Target: a bacterial four helix bundle protein.

Target sequence: MGERINSYKELRVYQNAMETAMKIFEVTKTFPPEEKYSMVDQMRRSSRSVCANLAEAWRKRRYKAAFVAKLSDAESEACETQVWIEFALRCAYLEKALAGELDQCYDKIIGQLVTMIGDAEKWLIK

Starting minibinder: MDDTEPLTPEQFNAAVAEIMAEGRQYLRIIRNGTEEEKKAARKEMGRLFLLYKNAHARPQAWRAS

Predicted complex (target, then binder):
């Protein structure tokens, strides 16, 4: 019998993804205006989508394939955010230390997602 | 496509989507590949960055200047 689970917000990976998405939001405030509808918009979208896909995955735990697919979508969005961080670094919008910190945050999130995917049976509900 | 013709929002977004799809593949290689594959993938990330800069710099119909 599975435990009654009240919220995806209790997941450590969700908390990390939300915290990191807020960091992306704050650092992109200083990016040049010409990036407003390009890099800034896209980085904010991809970082937020990690959180949204985790919330959706939580609701799909009745079906392993659906659960794994949404976790894989979250992983893909985290990876896209890392590509944007690389571009921001090359544009000198981010300093190397901060870009490295944010990249490591997403490496941790990706590792947590990969672990959840590998342990998917443990997360399923009836 | 003519390089002097303005990009629509749809054309720009499509170009960015292709760049990001390829970039995610290179990041996977950087994470999992041999040392030689990692070196090549990092170089290809640089090329993708230049493609982004080129697409961003082209005239765009929705942008006022």
């Amino acid at each position: 019998m599975g435990e009654r689970i009240n919220s995806y917000k209790e997941l450590r990976v969700y908390q990390n993804a939300m915290e990191t998405a807020m960091k992306i939001f704050e650092v992109t405030k200083t990016f040049p205006p010409e990036e407003k509808y390009s890099m800034v918009d896209q980085m904010r979208r991809s970082s937020r989508s990690v959180c949204a896909n985790l919330a959706e995955a939580w609701r799909k735990r009745r079906y392993k394939a659906a659960f794994v697919a949404k976790l894989s979508d979250a992983e893909s969005e985290a990876c896209e955010t890392q590509v944007w961080i690389e571009f921001a670094l090359r544009c000198a919008y981010l300093e190397k230390a901060l870009a490295g910190e944010l990249d490591q945050c997403y490496d941790k999130i990706i590792g947590q997602l990969v672990t959840m995917i590998g342990d998917a049976e443990k997360w399923l509900i009836k | 496509m003519d390089d002097t013709e303005p990009l629509t929002p749809e054309q720009f977004n499509a170009a960015v989507a292709e760049i990001m799809a390829e970039g995610r593949q290179y990041l996977r290689i950087i994470r999992n590949g041999t040392e030689e594959e990692k070196k090549a993938a990092r170089k290809e990330m640089g090329r993708l960055f230049l493609l982004y800069k080129n697409a961003h710099a082209r005239p765009q119909a929705w942008r006022a200047s």

All structures and binding effects described here were computed, and none was measured.

## Variant 1

The way I saw it, F12→L, M20→R, L27→M and M45→L together were a large loss for predicted binding. In the binder's first helix, M20 had lain against the target's E80, V83, W84 and F87. Arginine formed a salt bridge with E80, but left the hydrophobic residues and approached the target's like-charged R45, probably a poor trade. L12 also lost the contact with target S38. I kept the starting design.

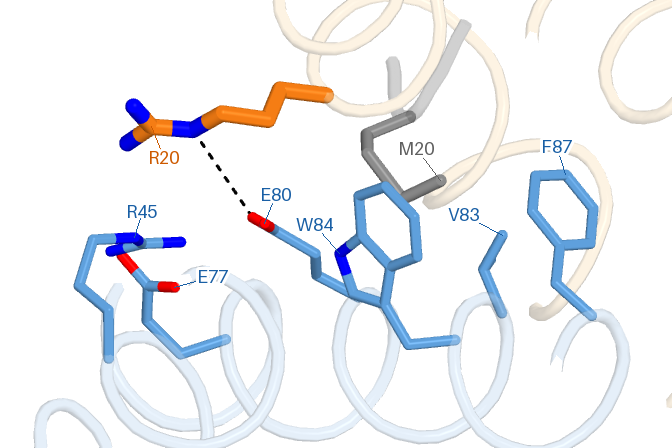
M20→R near target R45, E80, V83, W84 and F87, with the old side chain gray, the new one orange and target residues blue. Dashes in these pictures mark polar contacts in a single prediction; the text follows the consensus of the predictions, so the two can differ.

## Variant 2

As for L27→M with H56→L, the binder ended up binding better in the prediction. M27 still touched target Q82 and V83, though no longer C79. On the second helix, L56 gave up histidine's hydrogen bonds to target S38 and the E34 backbone but stayed against E35, which binder Y52 now also leaned on. These contacts did not clearly explain the gain. This became the best design so far.

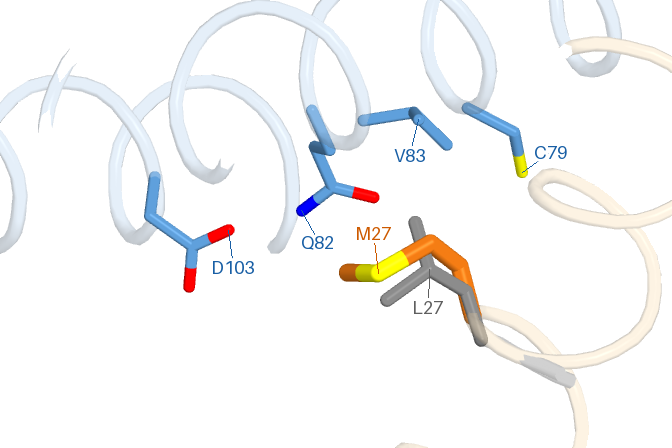
L27→M beside target C79, Q82, V83 and D103.

## Variant 3

Following A14→E, E35→P, F49→H and K53→L, the binder was predicted to bind about as strongly as before. Binder positions 14 and 35 had no lasting target contact either way, and position 53 only grazed target C91. H49 kept phenylalanine's contacts with target F87, R90 and C91, suggesting that another flat ring could serve there. I carried none of these forward.

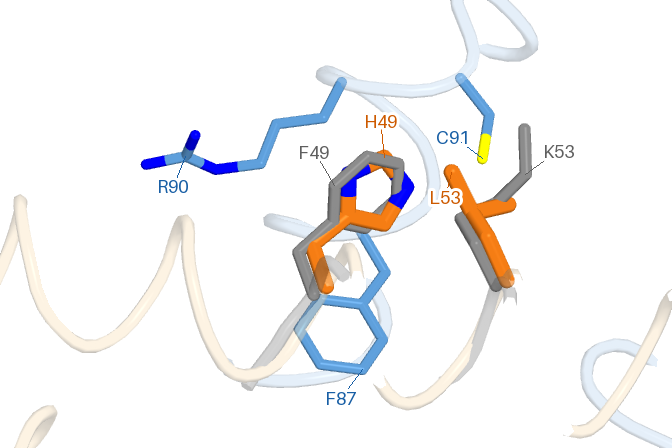
F49→H and K53→L near target F87, R90 and C91.

## Variant 4

Under V16→F and F49→L, predicted affinity went down. Binder V16 had rested on target W84, whereas the bulkier phenylalanine only brushed S38, and binder F12 lost its own contact with S38. L49 kept the same partners as F49. I suspected a poor fit at position 16, though losing the ring at 49 might also have mattered. Both were dropped.

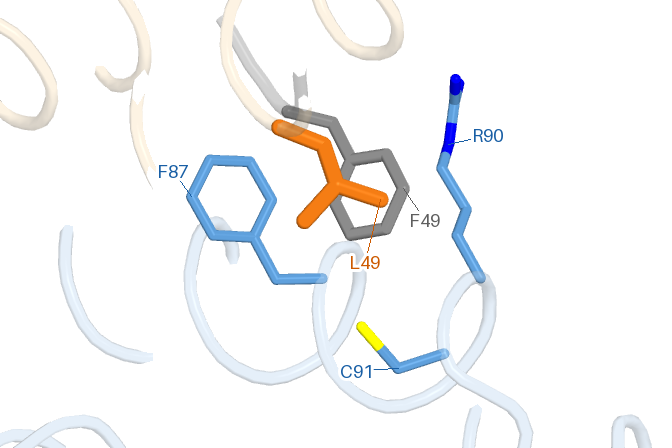
F49→L facing target F87, R90 and C91.

## Variant 5

I read M20→R with L56→Q as a large loss for modelled binding. Q56 restored the hydrogen bonds to target S38 and the E34 backbone. R20, however, again traded V83, W84 and F87 for a salt bridge with E80. Both it and binder R24 sat near target R45, and R24 lost its hydrogen bond to S76. Lost hydrophobic contact and crowded positive charge seemed the likely costs, and I kept variant 2.

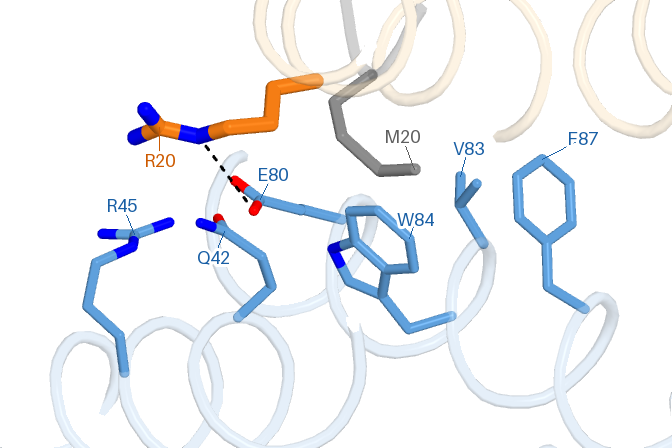
M20→R among target Q42, R45, E80, V83, W84 and F87.

## Variant 6

With R28→I and Y52→V, the binder ended up with far worse predicted binding. It could not be placed reliably on the target, so only the old contacts offered clues. Binder R28 had merely skimmed target S76 and C79. Y52 had touched E35, M39, W84 and F87 while hydrogen bonding to E35, S38 and the M39 backbone. Valine has neither that reach nor a hydroxyl, making it the likelier cause. I discarded both.

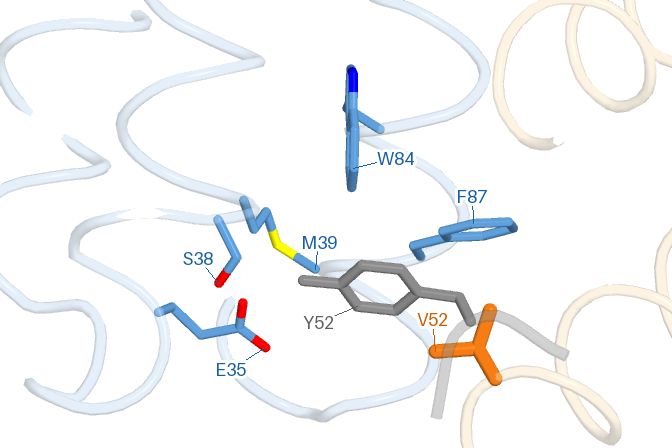
Y52→V laid onto the earlier design's pose, near target E35, S38, M39, W84 and F87.

## Variant 7

Following M20→Q and R24→M, the binder was expected to bind more weakly. The more polar Q20 stayed against target E80, V83 and W84 but lost F87. M24 still touched C79 and E80, but could not make arginine's salt bridge to E80 or hydrogen bond to S76. Each position had apparently lost the chemistry that suited its neighbors, so neither mutation was kept.

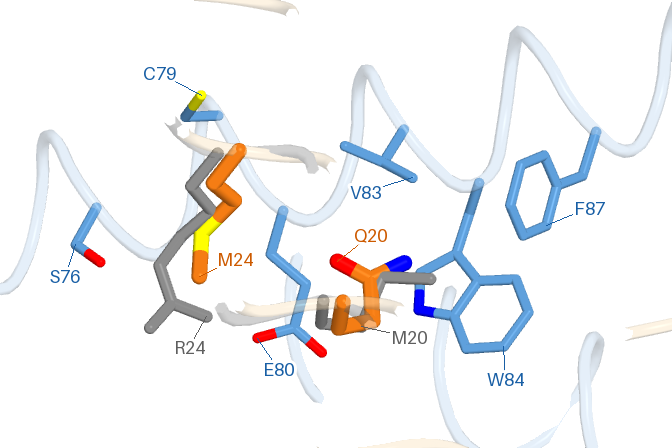
R24→M and M20→Q opposite target S76, C79, E80, V83, W84 and F87.

## Variant 8

Under F12→V and G46→A, computed affinity fell sharply. The shorter V12 no longer reached target S38, while A46, like glycine, hardly met R90. Binder Y52, though unchanged, lost its packing against target E35 and its hydrogen bonds to S38 and the M39 backbone. F12 may have helped seat that end of the interface, but I could not exclude an effect of the added methyl at 46. Variant 2 remained the best design so far.

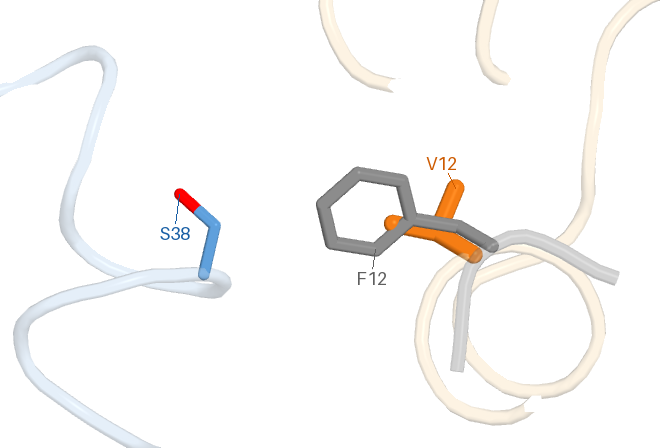
F12→V near target S38.

## Variant 9

To my eye, A14→E with E36→A was a non-event for predicted binding. Neither binder position held a consistent contact with the target before or after. Adding a negative charge on the first helix and removing one from the second presumably changed only exposed surface. I left both behind.

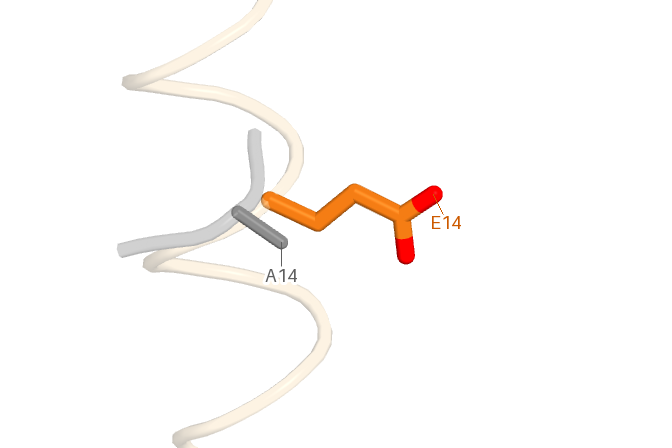
A14→E, with no target residue close enough to be drawn.

## Variant 10

As for M45→V and L56→K, the binder came out binding far worse in the model. No trustworthy complex emerged. Binder M45 had reached target V83 and E86, a distance that short, branched valine might not span. L56 had rested on target E35, and any attraction between lysine and that acid evidently did not rescue the variant. I could not apportion the loss and kept neither.

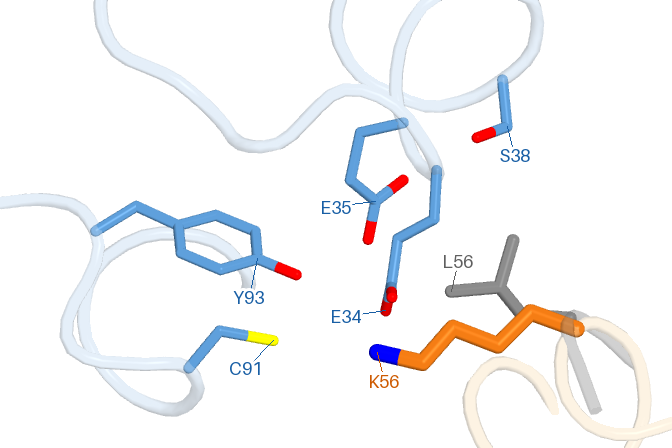
L56→K laid onto the earlier design's pose, near target E34, E35, S38, C91 and Y93.

## Variant 11

After G46→E and Y52→R, the binder was predicted to bind far more weakly. It shifted on the target, and neither new residue found a stable partner. Glycine 46 had been just within reach of target R90, but glutamate formed no salt bridge there. I inferred that charged arginine could not replace tyrosine's ring against target M39, W84 and F87. Both were set aside.

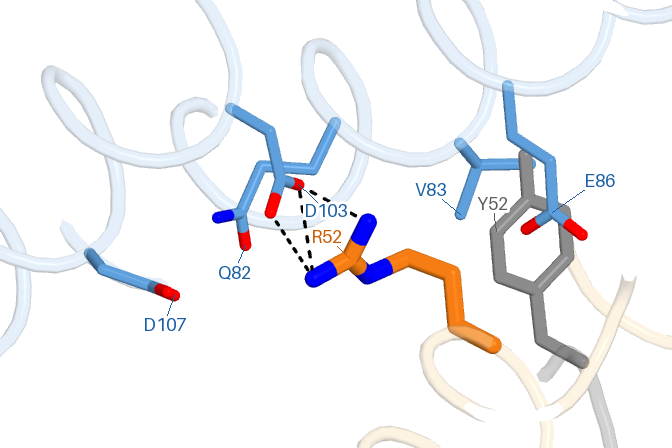
Y52→R with the old binder laid onto the new pose, near target Q82, V83, E86, D103 and D107.

## Variant 12

Under A21→R and P59→F, predicted affinity went up. Neither binder position touched the target consistently, before or after. Near the binder's C-terminus, however, Q60 gained a hydrogen bond to the target's E34 backbone and R63 settled against Y37, while Y52 lost its hydrogen bond to S38. Removing proline may have let the second helix extend toward the target, although R21 could also have contributed. This became the best design so far.

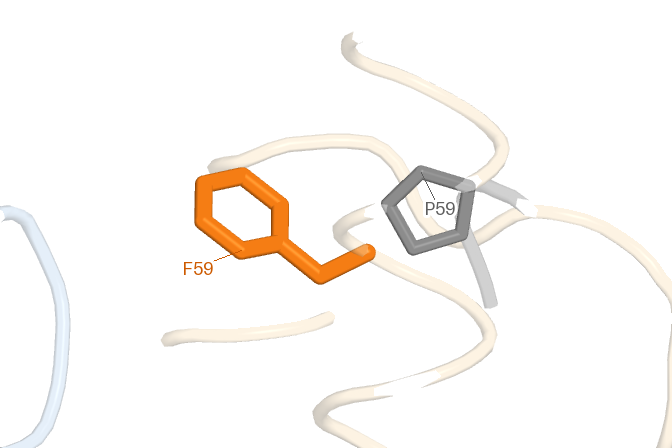
P59→F, with no target residue near enough to be drawn.

## Variant 13

As I saw it, R24→L with F49→I was a loss for expected binding. L24 touched target C79, E80 and V83 but gave up the E80 salt bridge and S76 hydrogen bond, as methionine had. I49 kept target F87 and R90 but lost C91. Binder M27, R31 and M45 also shed contacts, though Y52 regained its bond to S38. The result again suggested that position 24 needed its polar interactions. I stayed with variant 12.

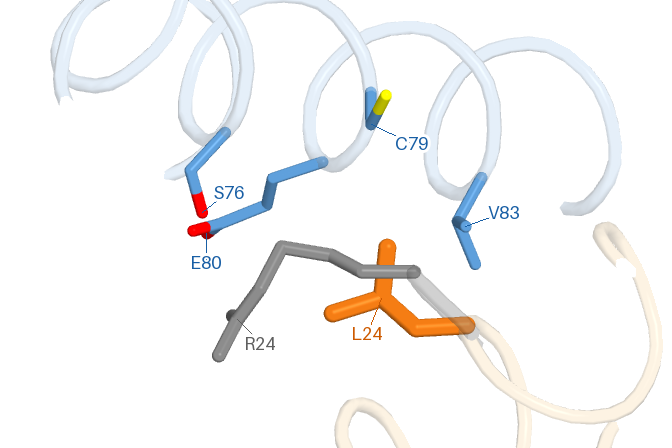
R24→L beside target S76, C79, E80 and V83.

## Variant 14

With R31→K, R42→Y, G46→D and Q60→L, the binder ended up with better predicted binding. R31 had formed a salt bridge with target D107 and touched I110, whereas K31 bridged both D103 and D107. D46 added a salt bridge to target R90. Y42 only skirted E86 and R90, and L60 stayed against E34 without glutamine's hydrogen bond. The new charge pairs were a plausible explanation, though no mutation was tested alone. All four entered the best design so far.

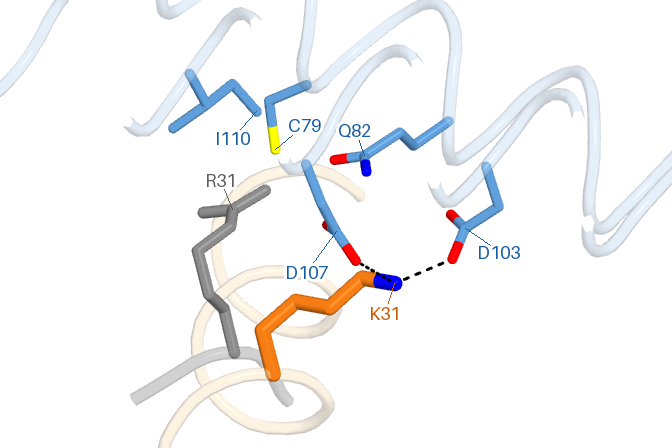
R31→K near target C79, Q82, D103, D107 and I110.

## Variant 15

Following V16→W, G23→F, Y52→F and L56→H, the binder was expected to bind far more weakly. Its placement became too uncertain to read new contacts. Binder V16 had fitted against target Q42 and W84, and G23 had sat just off V83, so large rings might have crowded both sites. F52 lacked tyrosine's hydrogen-bonding hydroxyl, while H56 restored the starting residue. I kept variant 14.

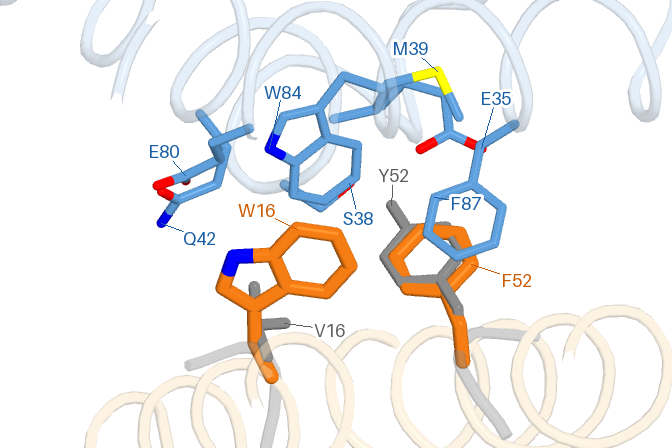
Y52→F and V16→W near target E35, S38, M39, Q42, E80, W84 and F87.

## Variant 16

Under M20→Y, D46→W, L48→W and F59→I, modelled affinity dropped steeply. Again no dependable binding arrangement was found. Rigid tyrosine replaced the flexible methionine that had fitted target E80, V83, W84 and F87, and W46 could not form the salt bridge to R90. W48 added bulk near F87, and I59 removed a ring that by then rested on target Y37. Any of these might have hurt, and none was kept.

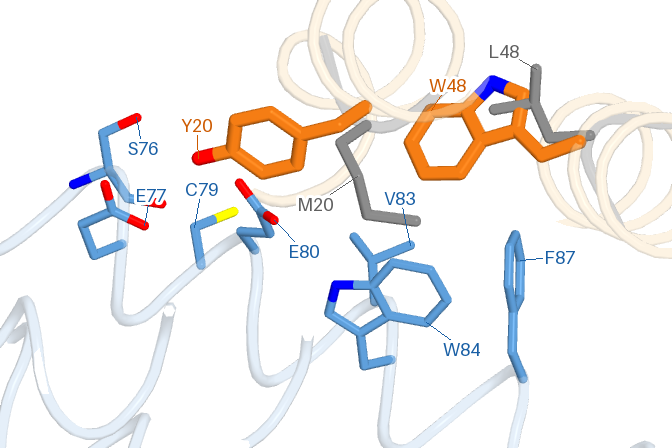
M20→Y and L48→W laid onto the earlier design's pose, near target S76, E77, C79, E80, V83, W84 and F87.

## What the predictions favored

Variant 14 was the best overall, with a confidently modelled interface and far better predicted binding than the start. It carried A21→R, L27→M, R31→K, R42→Y, G46→D, H56→L, P59→F and Q60→L.

Final sequence: MDDTEPLTPEQFNAAVAEIMREGRQYMRIIKNGTEEEKKAAYKEMDRLFLLYKNALARFLAWRAS

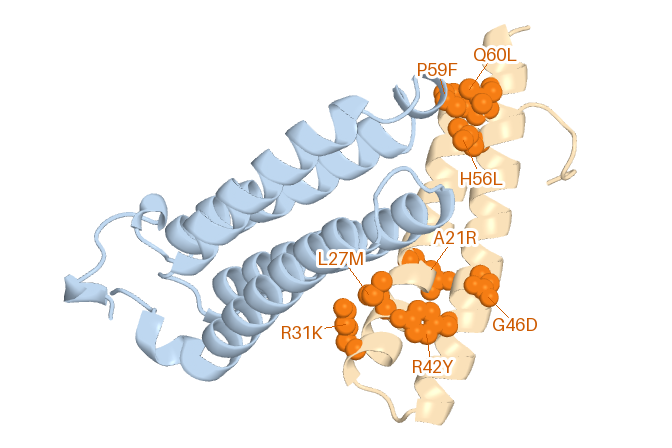
The final complex, with the target pale blue, the binder pale orange and side chains that differ from the start as orange spheres.

Because mutations always came in groups, these preferences were inferences. The predictions favored covering target V83, W84 and F87 with moderately sized hydrophobic side chains: binder V16, I19, M20, M27 and M45. They favored a flat ring at binder position 49 against target F87, R90 and C91, and tyrosine at 52, combining ring contact with hydrogen bonds to target E35 and the M39 backbone.

Around that core, they favored complementary charges: binder R24 with target E80, K31 with D103 and D107, and D46 with R90. At the edge, binder F12 met target S38, F59 and R63 met Y37, and L60 met E34.

The predictions argued against polar, charged or aromatic replacements for binder M20, especially positive charge near target R45. They also disfavored replacing Y52, making position 24 nonpolar, shortening F12 or M45, and putting large rings at 16 or 23.